An antibody against this site on the molybdopterin synthase sulfur carrier subunit from Actinomycetes had to cover exposed nonpolar side chains while accommodating the charged groups and open loop backbone among them. All structures and binding effects described here were computed, and none was measured.

Target sequence: MQVHFFAAARSAAGTAQLSVPLAELSSATLGALIEHLGQSLEGTTPSGLTLAQVMEQCSFLVNGARSDAQAPLQDTDRVDVLPPFAGG

Starting antibody Fv: VH: EVQLVESGGDLVKPGGSLKLSCAASRFTDEFVEFSWVRQTPDKRLEWVATIEVTYGDTYYPDSVKGRFTISRDNAKNTLYLQMSSLRSEDTAMYYCARHDLVAMAYWGQGTSVTVSS VL: DVVMTQTPLSLPVSLGDQASISCRSSQSLKNFKGDSLLHWYLQKPGQSPKVLMYKASNRYSGVSDRFSGSGSGTDFTLKISRVEAEDLGVYFCSQSIDGSVTFGAGTKLELK

Modelled complex:
């Protein structure tokens, strides 16, 4: 699937987007993708927040639809990582 | 402290265009988001655009997507709302707001837009 | 879209009364952390909206402790323990769960 990062999540991920095959996940779910991203990407925001810490506050869209950790994924899906409206 | 001042509101005809400005203090804090919110004559609030000023990411509701464009000039501490193809339902007081703690914490006084023949 | 429904639309009170305003969303407002992205604003006559509460129960800096927020997920309440004249105006709830924002229609707090 194609993962797109916005704002602080983009800074912490070190990239605006990333391709993640389902084969790299523990299961074909959004929750497994989030865990994988937090473990595999080691960047930080300028204030020192990790991607895992940033994602605790995020909403996640699967093909434009807000989704929870149980949402199933396919390799053709788009996932958007959207931090909430937040001051620094 | 945070200060927001909107300007550029006017009377325009349907189909016209208008560009609003918002001068903002503390514009360049990391990952700051600003929004335009309008209040229609029936006093309802409607969000119309958001920008994150570091990377320039923008967000719109379907009601204005394709007609309104939010932008920023970080050097001038100013954000803009370019409105086109204006309709009578776009008549409203337009507020600029700065986000803090996931809410729209600071609001300007607004600038009035009237779309009428 | 996430629809926000406020009740009542008008709330007549006497000064010193307790007031309670309800806000319900068409979808859960919980993020992955379990925070509810529901916020409260007050618009006094002739003024811009001002933030009161963020994430359902947290008072913004400078807001009186007479205001309290409760609720989670879809069902939320704002309470005012003792209404004062400066509390009069229109109260709006809003959500920000998906990077989009929708507002309730407002509740006008006014004297009987």
């Amino acid at each position: 699937m194609q993962v797109h990062f916005f704002a602080a999540a983009r800074s912490a991920a070190g990239t605006a987007q990333l391709s993640v095959p389902l084969a790299e996940l523990s299961s074909a779910t959004l929750g497994a993708l989030i865990e994988h991203l937090g473990q595999s990407l080691e960047g930080t925001t300028p204030s020192g927040l990790t991607l895992a810490q940033v994602m605790e506050q995020c909403s996640f869209l699967v093909n434009g639809a807000r989704s929870d950790a149980q949402a199933p994924l396919q390799d053709t899906d788009r996932v958007d990582v959207l931090p909430p409206f937040a001051g620094g | 402290e945070v200060q927001l001042v909107e300007s550029g509101g006017d009377l325009v005809k349907p189909g016209g265009s208008l560009k609003l400005s918002c001068a903002a203090s503390r514009f360049t804090d990391e990952f700051v988001e600003f929004s335009w919110v309008r209040q229609t004559p029936d006093k309802r609030l409607e969000w119309v655009a958001t920008i994150e000023v570091t990377y320039g990411d923008t967000y719109y509701p379907d009601s204005v997507k394709g007609r309104f464009t939010i932008s920023r000039d970080n050097a001038k501490n100013t954000l803009y709302l370019q409105m086109s193809s204006l309709r009578s339902e776009d008549t409203a007081m337009y507020y600029c707001a700065r986000h803090d703690l996931v809410a729209m914490a600071y609001w300007g006084q607004g600038t009035s837009v009237t779309v009428s023949s | 879209d996430v629809v926000m429904t406020q009740t009542p639309l008008s709330l007549p009170v006497s000064l010193g009364d307790q007031a309670s305003i309800s806000c319900r969303s068409s979808q859960s407002l919980k993020n992955f952390k379990g925070d509810s992205l529901l916020h409260w604003y007050l618009q006094k006559p002739g003024q811009s909206p001002k933030v009161l509460m963020y994430k359902a129960s947290n008072r913004y800096s400078g807001v009186s402790d007479r205001f309290s927020g409760s609720g989670s997920g879809t069902d939320f309440t704002l309470k005012i323990s003792r209404v004062e004249a400066e509390d009069l105006g229109v109260y709006f709830c809003s959500q920000s769960i998906d990077g989009s924002v929708t507002f309730g229609a407002g509740t006008k707090l006014e004297l009987k």

Residues are numbered sequentially along each chain. Antibody residues are marked heavy or light, and unmarked residues belong to the target.

In the starting model, target Phe85 was surrounded by heavy Glu33, heavy Thr50, heavy His99, heavy Val102, light Ser96 and light Val101. Heavy Phe31 and heavy Tyr55 covered the region around Ala7, light Phe32 lay against Ile34 and Phe60, and light Asp98 formed a salt bridge with Arg66. Each step applied script-chosen substitutions to the best design so far, called the template, and was judged against it.

In step 1, light F32S resulted in a loss of predicted affinity. The CDR-L1 phenylalanine had rested against Ile34, Phe60, Asp68 and Ala69, whereas the serine variant could not be placed reliably on the target. A small polar side chain probably covered this partly hydrophobic patch poorly.

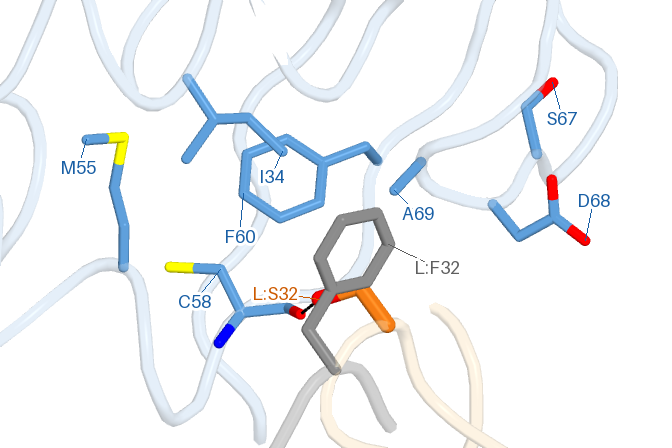
Light F32S near Ile34, Phe60, Asp68 and Ala69, with the old side chain in gray, the new one in orange and target residues in blue. The close-ups each come from a single predicted structure, whose polar contacts are dashed; some don't hold up in repeat predictions, and the text doesn't count them.

In step 2, light I97Y + light G99R registered as a predicted affinity gain and became the template. Within CDR-L3, the tyrosine kept the isoleucine's contact with Arg66 and added packing and a backbone hydrogen bond to Ser59. Where glycine had only grazed Phe85, arginine lay against it and hydrogen-bonded to the Pro83 backbone. Elsewhere, light Asn31 gained a bond to the Gln57 backbone, and light Asp98 stopped packing against Arg66. This step could not separate the two contributions.

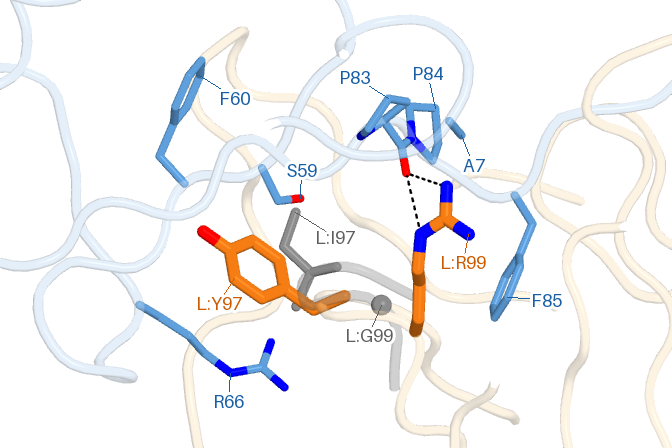
Light I97Y + light G99R with Ser59, Arg66, Pro83 and Phe85.

After light S96F in step 3, the interface was predicted to be far less stable. This CDR-L3 serine had touched Phe85, and no dependable binding geometry emerged for the variant. The space around the target ring may have been too crowded for an added phenyl group.

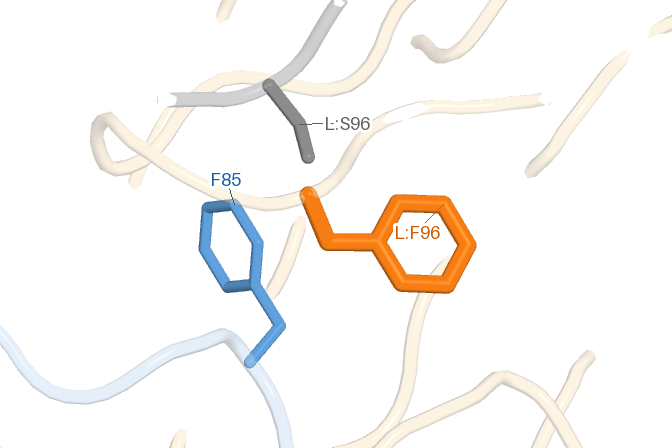
Light S96F beside Phe85.

In step 4, the heavy Y59N variant was predicted to bind far more weakly than the template. The CDR-H2 tyrosine had made only glancing contact with Phe6, yet the variant's placement became uncertain. So marginal a contact did not explain the size of the loss.

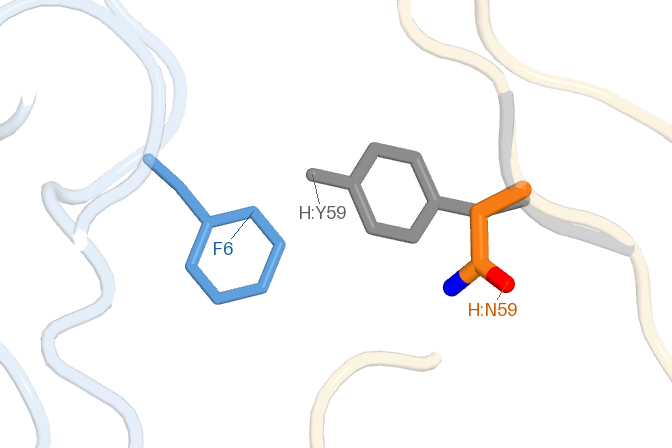
Heavy Y59N near Phe6, with the variant laid onto the template's pose.

For binding to the target, heavy Y55D + light F32Y in step 5 was computed to be strongly detrimental. Heavy Tyr55, in CDR-H2, had covered Ala7 and Arg10, and light Phe32 the patch around Ile34 and Phe60. No reliable complex was obtained. Either the loss of a ring on the heavy chain or the added hydroxyl on the light chain could have been responsible.

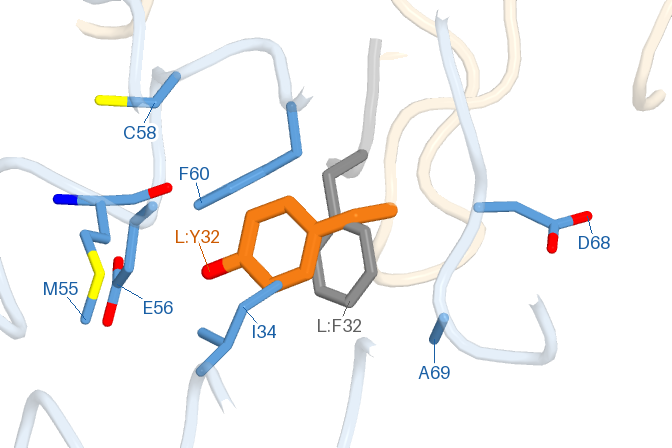
Light F32Y with Ile34, Phe60, Asp68 and Ala69.

The predicted change in binding for light F32L, in step 6, was an increase, and the substitution was kept. Leucine retained Phe60 but gave up Ile34, Asp68 and Ala69, while light Asp98 regained its packing against Arg66. Taken with the serine result, this suggested that the position needed hydrophobic character but not an aromatic ring, and that a smaller nonpolar group let the neighboring loops settle better.

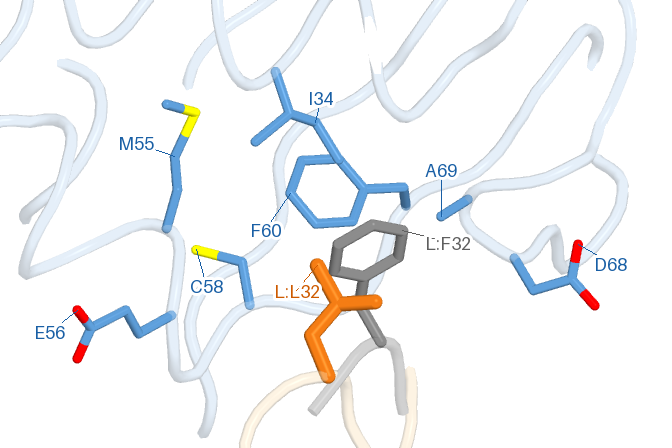
Light F32L with Ile34, Glu56, Cys58 and Phe60.

As a result of heavy E33R + light S28L in step 7, much predicted affinity was lost. Heavy Glu33, in CDR-H1, had contacted Phe85 and hydrogen-bonded to the Ala86 backbone, whereas light Ser28, in CDR-L1, had scarcely reached Arg66. The variant found no convincing orientation. Replacing a hydrogen-bond acceptor with a longer, positively charged donor was the likelier cause, although neither substitution was tested alone.

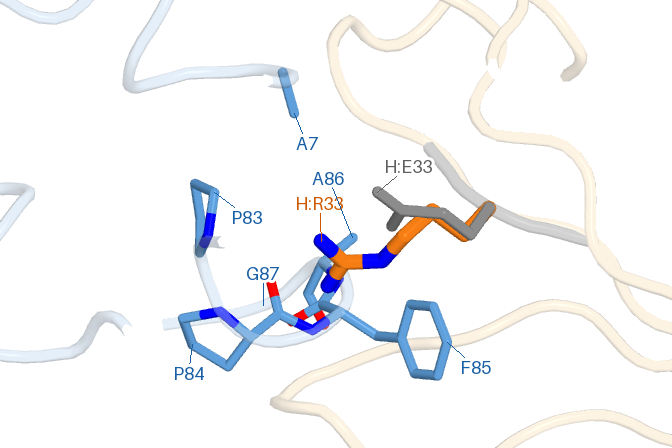
Heavy E33R near Phe85 and Ala86, with the variant laid onto the template's pose.

In step 8, heavy H99F showed a predicted gain in affinity and was carried forward. Both side chains at this CDR-H3 position packed against Phe85, but the less polar phenyl ring was presumably the better partner for it. Heavy Val102 also recovered a backbone-to-backbone hydrogen bond with Phe85, light Val2 reached Arg66 and light Asp98 reached Leu61, while light Arg99 lost a bond to the Pro84 backbone.

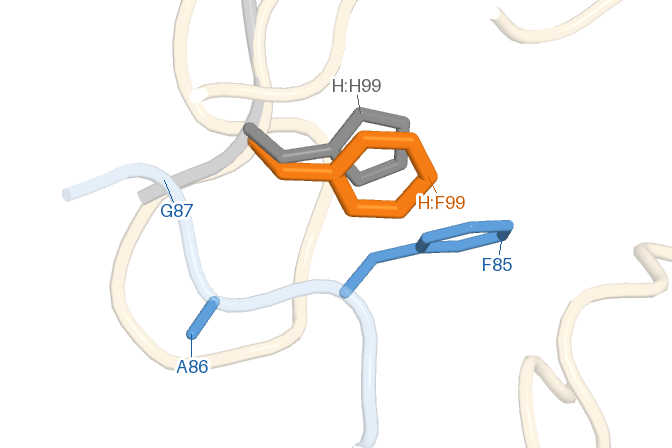
Heavy H99F with Phe85, Ala86 and Gly87.

The modelled interface after heavy Y55D + light R99E, in step 9, was much less stable. Light Arg99 had lain against Leu82 and Phe85 and donated a hydrogen bond to the Pro83 backbone, which a glutamate carboxylate could not do. The heavy-chain ring over Ala7 and Arg10 was also removed, and the complex could not be modelled with confidence. Heavy Y55D had now appeared in two unfavorable pairs, without its own effect being isolated.

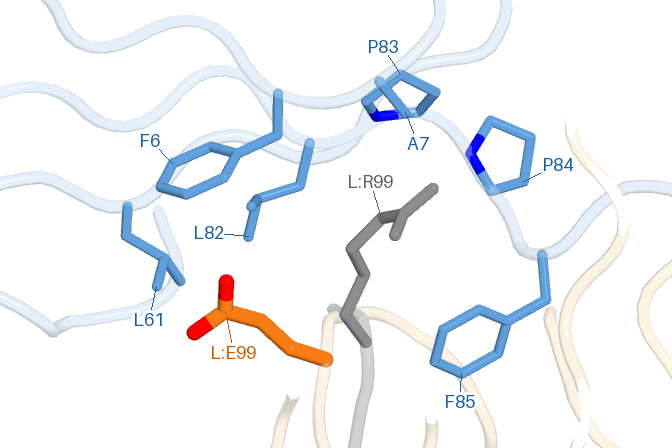
Light R99E with Leu82, Pro83, Pro84 and Phe85.

Compared with the template, the heavy Y59M variant of step 10 was expected to bind far more weakly. The tyrosine by now rested on Phe85, whereas methionine held no consistent target contact. Heavy Asp57 lost Phe6, although heavy Tyr55 gained Ser11. A flexible nonpolar chain apparently could not stand in for tyrosine.

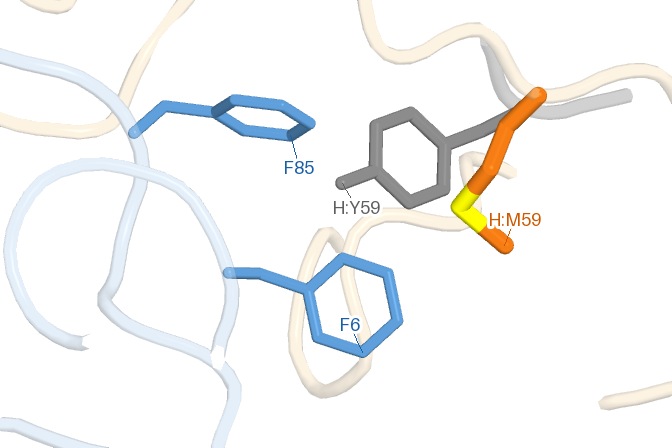
Heavy Y59M with Phe6 and Phe85.

In step 11, light D98V was detrimental to predicted binding. Valine preserved this CDR-L3 residue's packing against Leu61 and Arg66 but removed the salt bridge. Arg66 also lost its contacts with light Val2 and light Gln95, and heavy Val102 lost its backbone bond with Phe85. New contacts from light Ser28 to Arg66 and light Val101 to Phe85 did not compensate, suggesting that the negative charge mattered beyond shape alone.

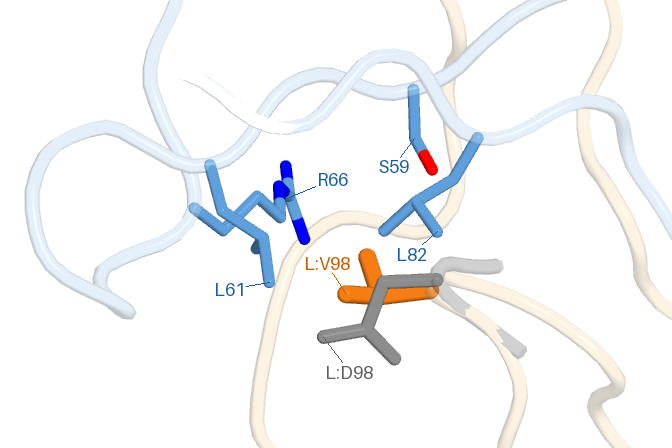
Light D98V with Ser59, Leu61, Arg66 and Leu82.

For light Q95L + light R99N in step 12, the computed change in binding was a large decrease. Leucine could not reproduce the hydrogen bond from the CDR-L3 glutamine to Arg66, and asparagine was probably too short to span Leu82, Phe85 and the Pro83 backbone as arginine had. The variant had no well-defined placement, and the loss could not be assigned to either substitution.

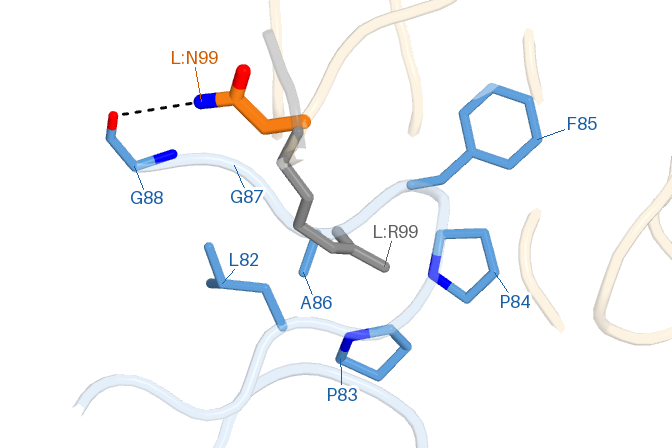
Light R99N with Leu82, Pro83, Pro84 and Phe85.

As a result of light Y97I in step 13, predicted affinity rose greatly, and this return to the starting residue entered the template. Isoleucine still packed against Ser59 and Arg66, though without the backbone hydrogen bond to Ser59. CDR-L1 engaged further: light Ser28 made a backbone hydrogen bond to Arg66, light Asn31 packed against Gln57, and light Leu32 reached Ile34. Heavy Asp57 lost Phe6, light Val2 lost Arg66, and heavy Val102 lost its bond with Phe85. The smaller side chain may have let CDR-L1 approach more closely. The result also pointed to light G99R as the useful part of step 2, although the background had since changed.

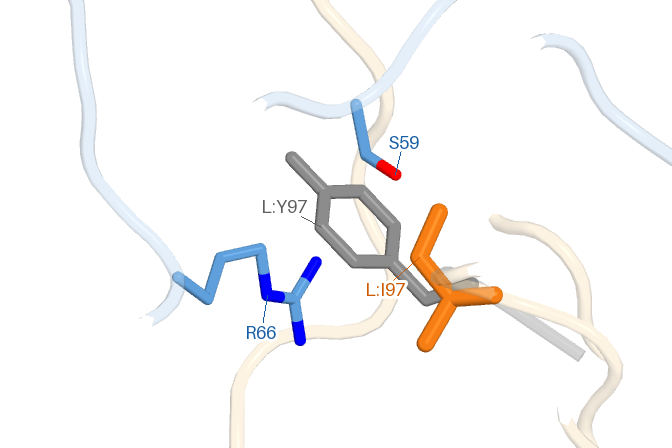
Light Y97I with Ser59 and Arg66.

In step 14, heavy Y59F registered as a large predicted affinity loss. Phenylalanine touched Phe6 and Phe85 just as tyrosine had, and heavy Asp57 regained Phe6. Across the interface, however, light Leu32 lost Ile34, Glu56 and its backbone bond with Cys58. Together with the asparagine and methionine results, this implied that the whole phenol group mattered, though the local contacts did not reveal the hydroxyl's role.

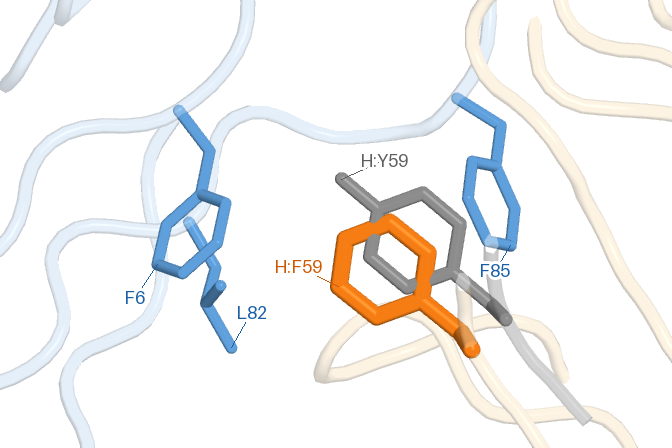
Heavy Y59F with Phe6, Leu82 and Phe85.

After heavy Y55I + heavy F99R in step 15, the interface was expected to be far less stable. The pair removed one ring from Ala7 and Arg10 and another from Phe85, leaving no trustworthy model of the complex. Burying a charge beside Phe85 may have been costly, but that effect could not be separated from the loss of heavy Tyr55.

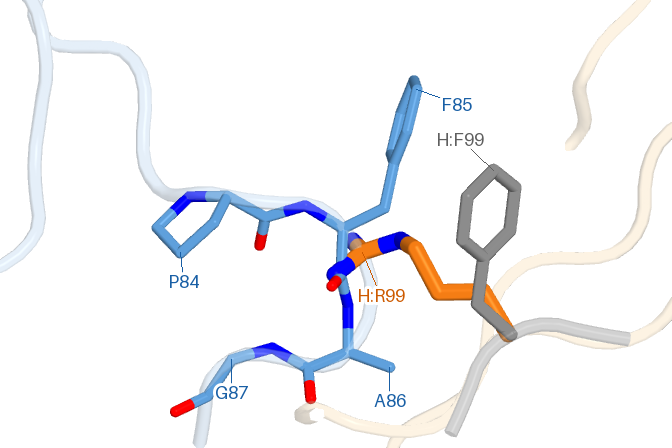
Heavy F99R near Pro84, Phe85 and Ala86, with the variant laid onto the template's pose.

In step 16, the light S100G variant was predicted to bind much more weakly than the template. The CDR-L3 serine had only brushed Phe85, and glycine made no persistent contact. Heavy Tyr59 lost Phe85 and light Asn31 lost Gln57, while heavy Glu52, light Gln27 and light Ser96 gained contacts with Ala7, Arg66 and Phe85, respectively. The effect seemed indirect, perhaps arising from a more flexible loop.

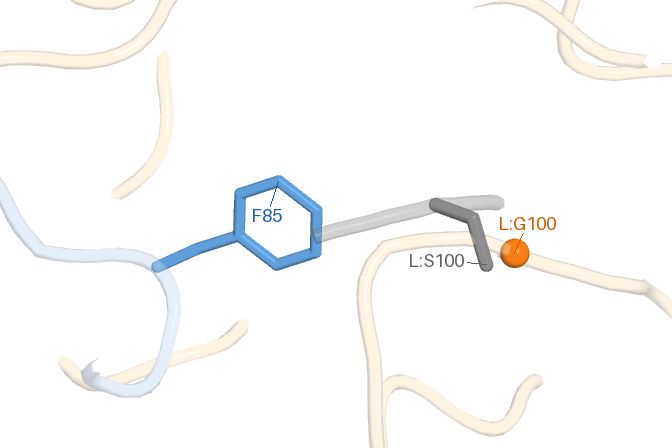
Light S100G beside Phe85.

For predicted binding, heavy F31Y + light I97V in step 17 was detrimental. The CDR-H1 tyrosine kept the phenylalanine's contacts with Ala7, Ala8, Ser11 and Pro46 and added a hydrogen bond to Ser11. Heavy Tyr55 also bonded to Ser11, and heavy Phe99 reached Ala86. Valine, however, kept Arg66 but lost Ser59, while light Asp98 lost its backbone bond to Ser59 and light Lys33 its packing against Glu56. The light-chain losses may have outweighed the heavy-chain gains, but neither substitution was examined separately.

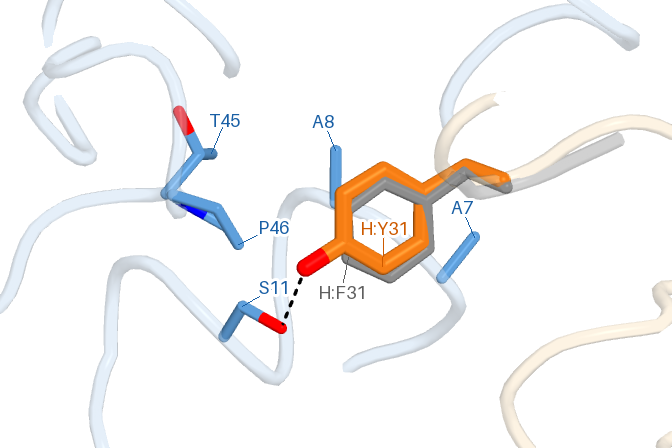
Heavy F31Y with Ala7, Ala8, Ser11 and Pro46.

The best design overall was the template from step 13, which differed from the start by heavy H99F + light F32L + light G99R. Its interface was modelled with confidence, and its predicted binding was far better than that of the starting antibody.

Final sequence: VH: EVQLVESGGDLVKPGGSLKLSCAASRFTDEFVEFSWVRQTPDKRLEWVATIEVTYGDTYYPDSVKGRFTISRDNAKNTLYLQMSSLRSEDTAMYYCARFDLVAMAYWGQGTSVTVSS VL: DVVMTQTPLSLPVSLGDQASISCRSSQSLKNLKGDSLLHWYLQKPGQSPKVLMYKASNRYSGVSDRFSGSGSGTDFTLKISRVEAEDLGVYFCSQSIDRSVTFGAGTKLELK

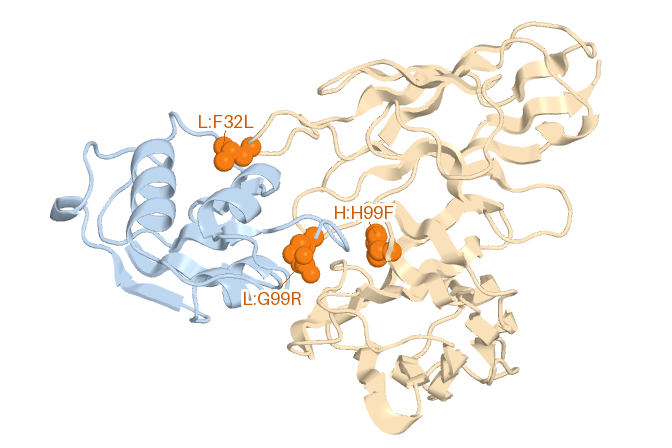
The whole final complex, with the target in pale blue, the antibody in pale orange and the side chains that differ from the start as orange spheres.

Overall, the predictions favored a binder that enclosed Phe85 while holding the region around Ser59, Phe60 and Arg66. Around Phe85, they favored a nonpolar ring at heavy 99, tyrosine specifically at heavy 59, and arginine at light 99, which combined packing with a hydrogen bond to the Pro83 backbone. At Ser59 and Arg66, they favored isoleucine over tyrosine at light 97 and a carboxylate at light 98. At light 32 they preferred leucine, which covered Ile34 and Phe60 while the CDR-L1 backbone paired with that of Glu56 and Cys58. Heavy Glu33 at the Ala86 backbone and the rings of heavy Phe31 and heavy Tyr55 over Ala7 were retained, though tested only in pairs.

The predictions disfavored a bulky ring at light 96, a small polar residue at light 32, glycine at light 100, loss of the Arg66 salt bridge and every replacement tried for heavy Tyr59. Pairs that reversed or introduced a charge beside Phe85 also fared poorly. Added contacts at a substituted residue were an unreliable guide, since light F32L and light Y97I both gave up local interactions yet improved predicted binding.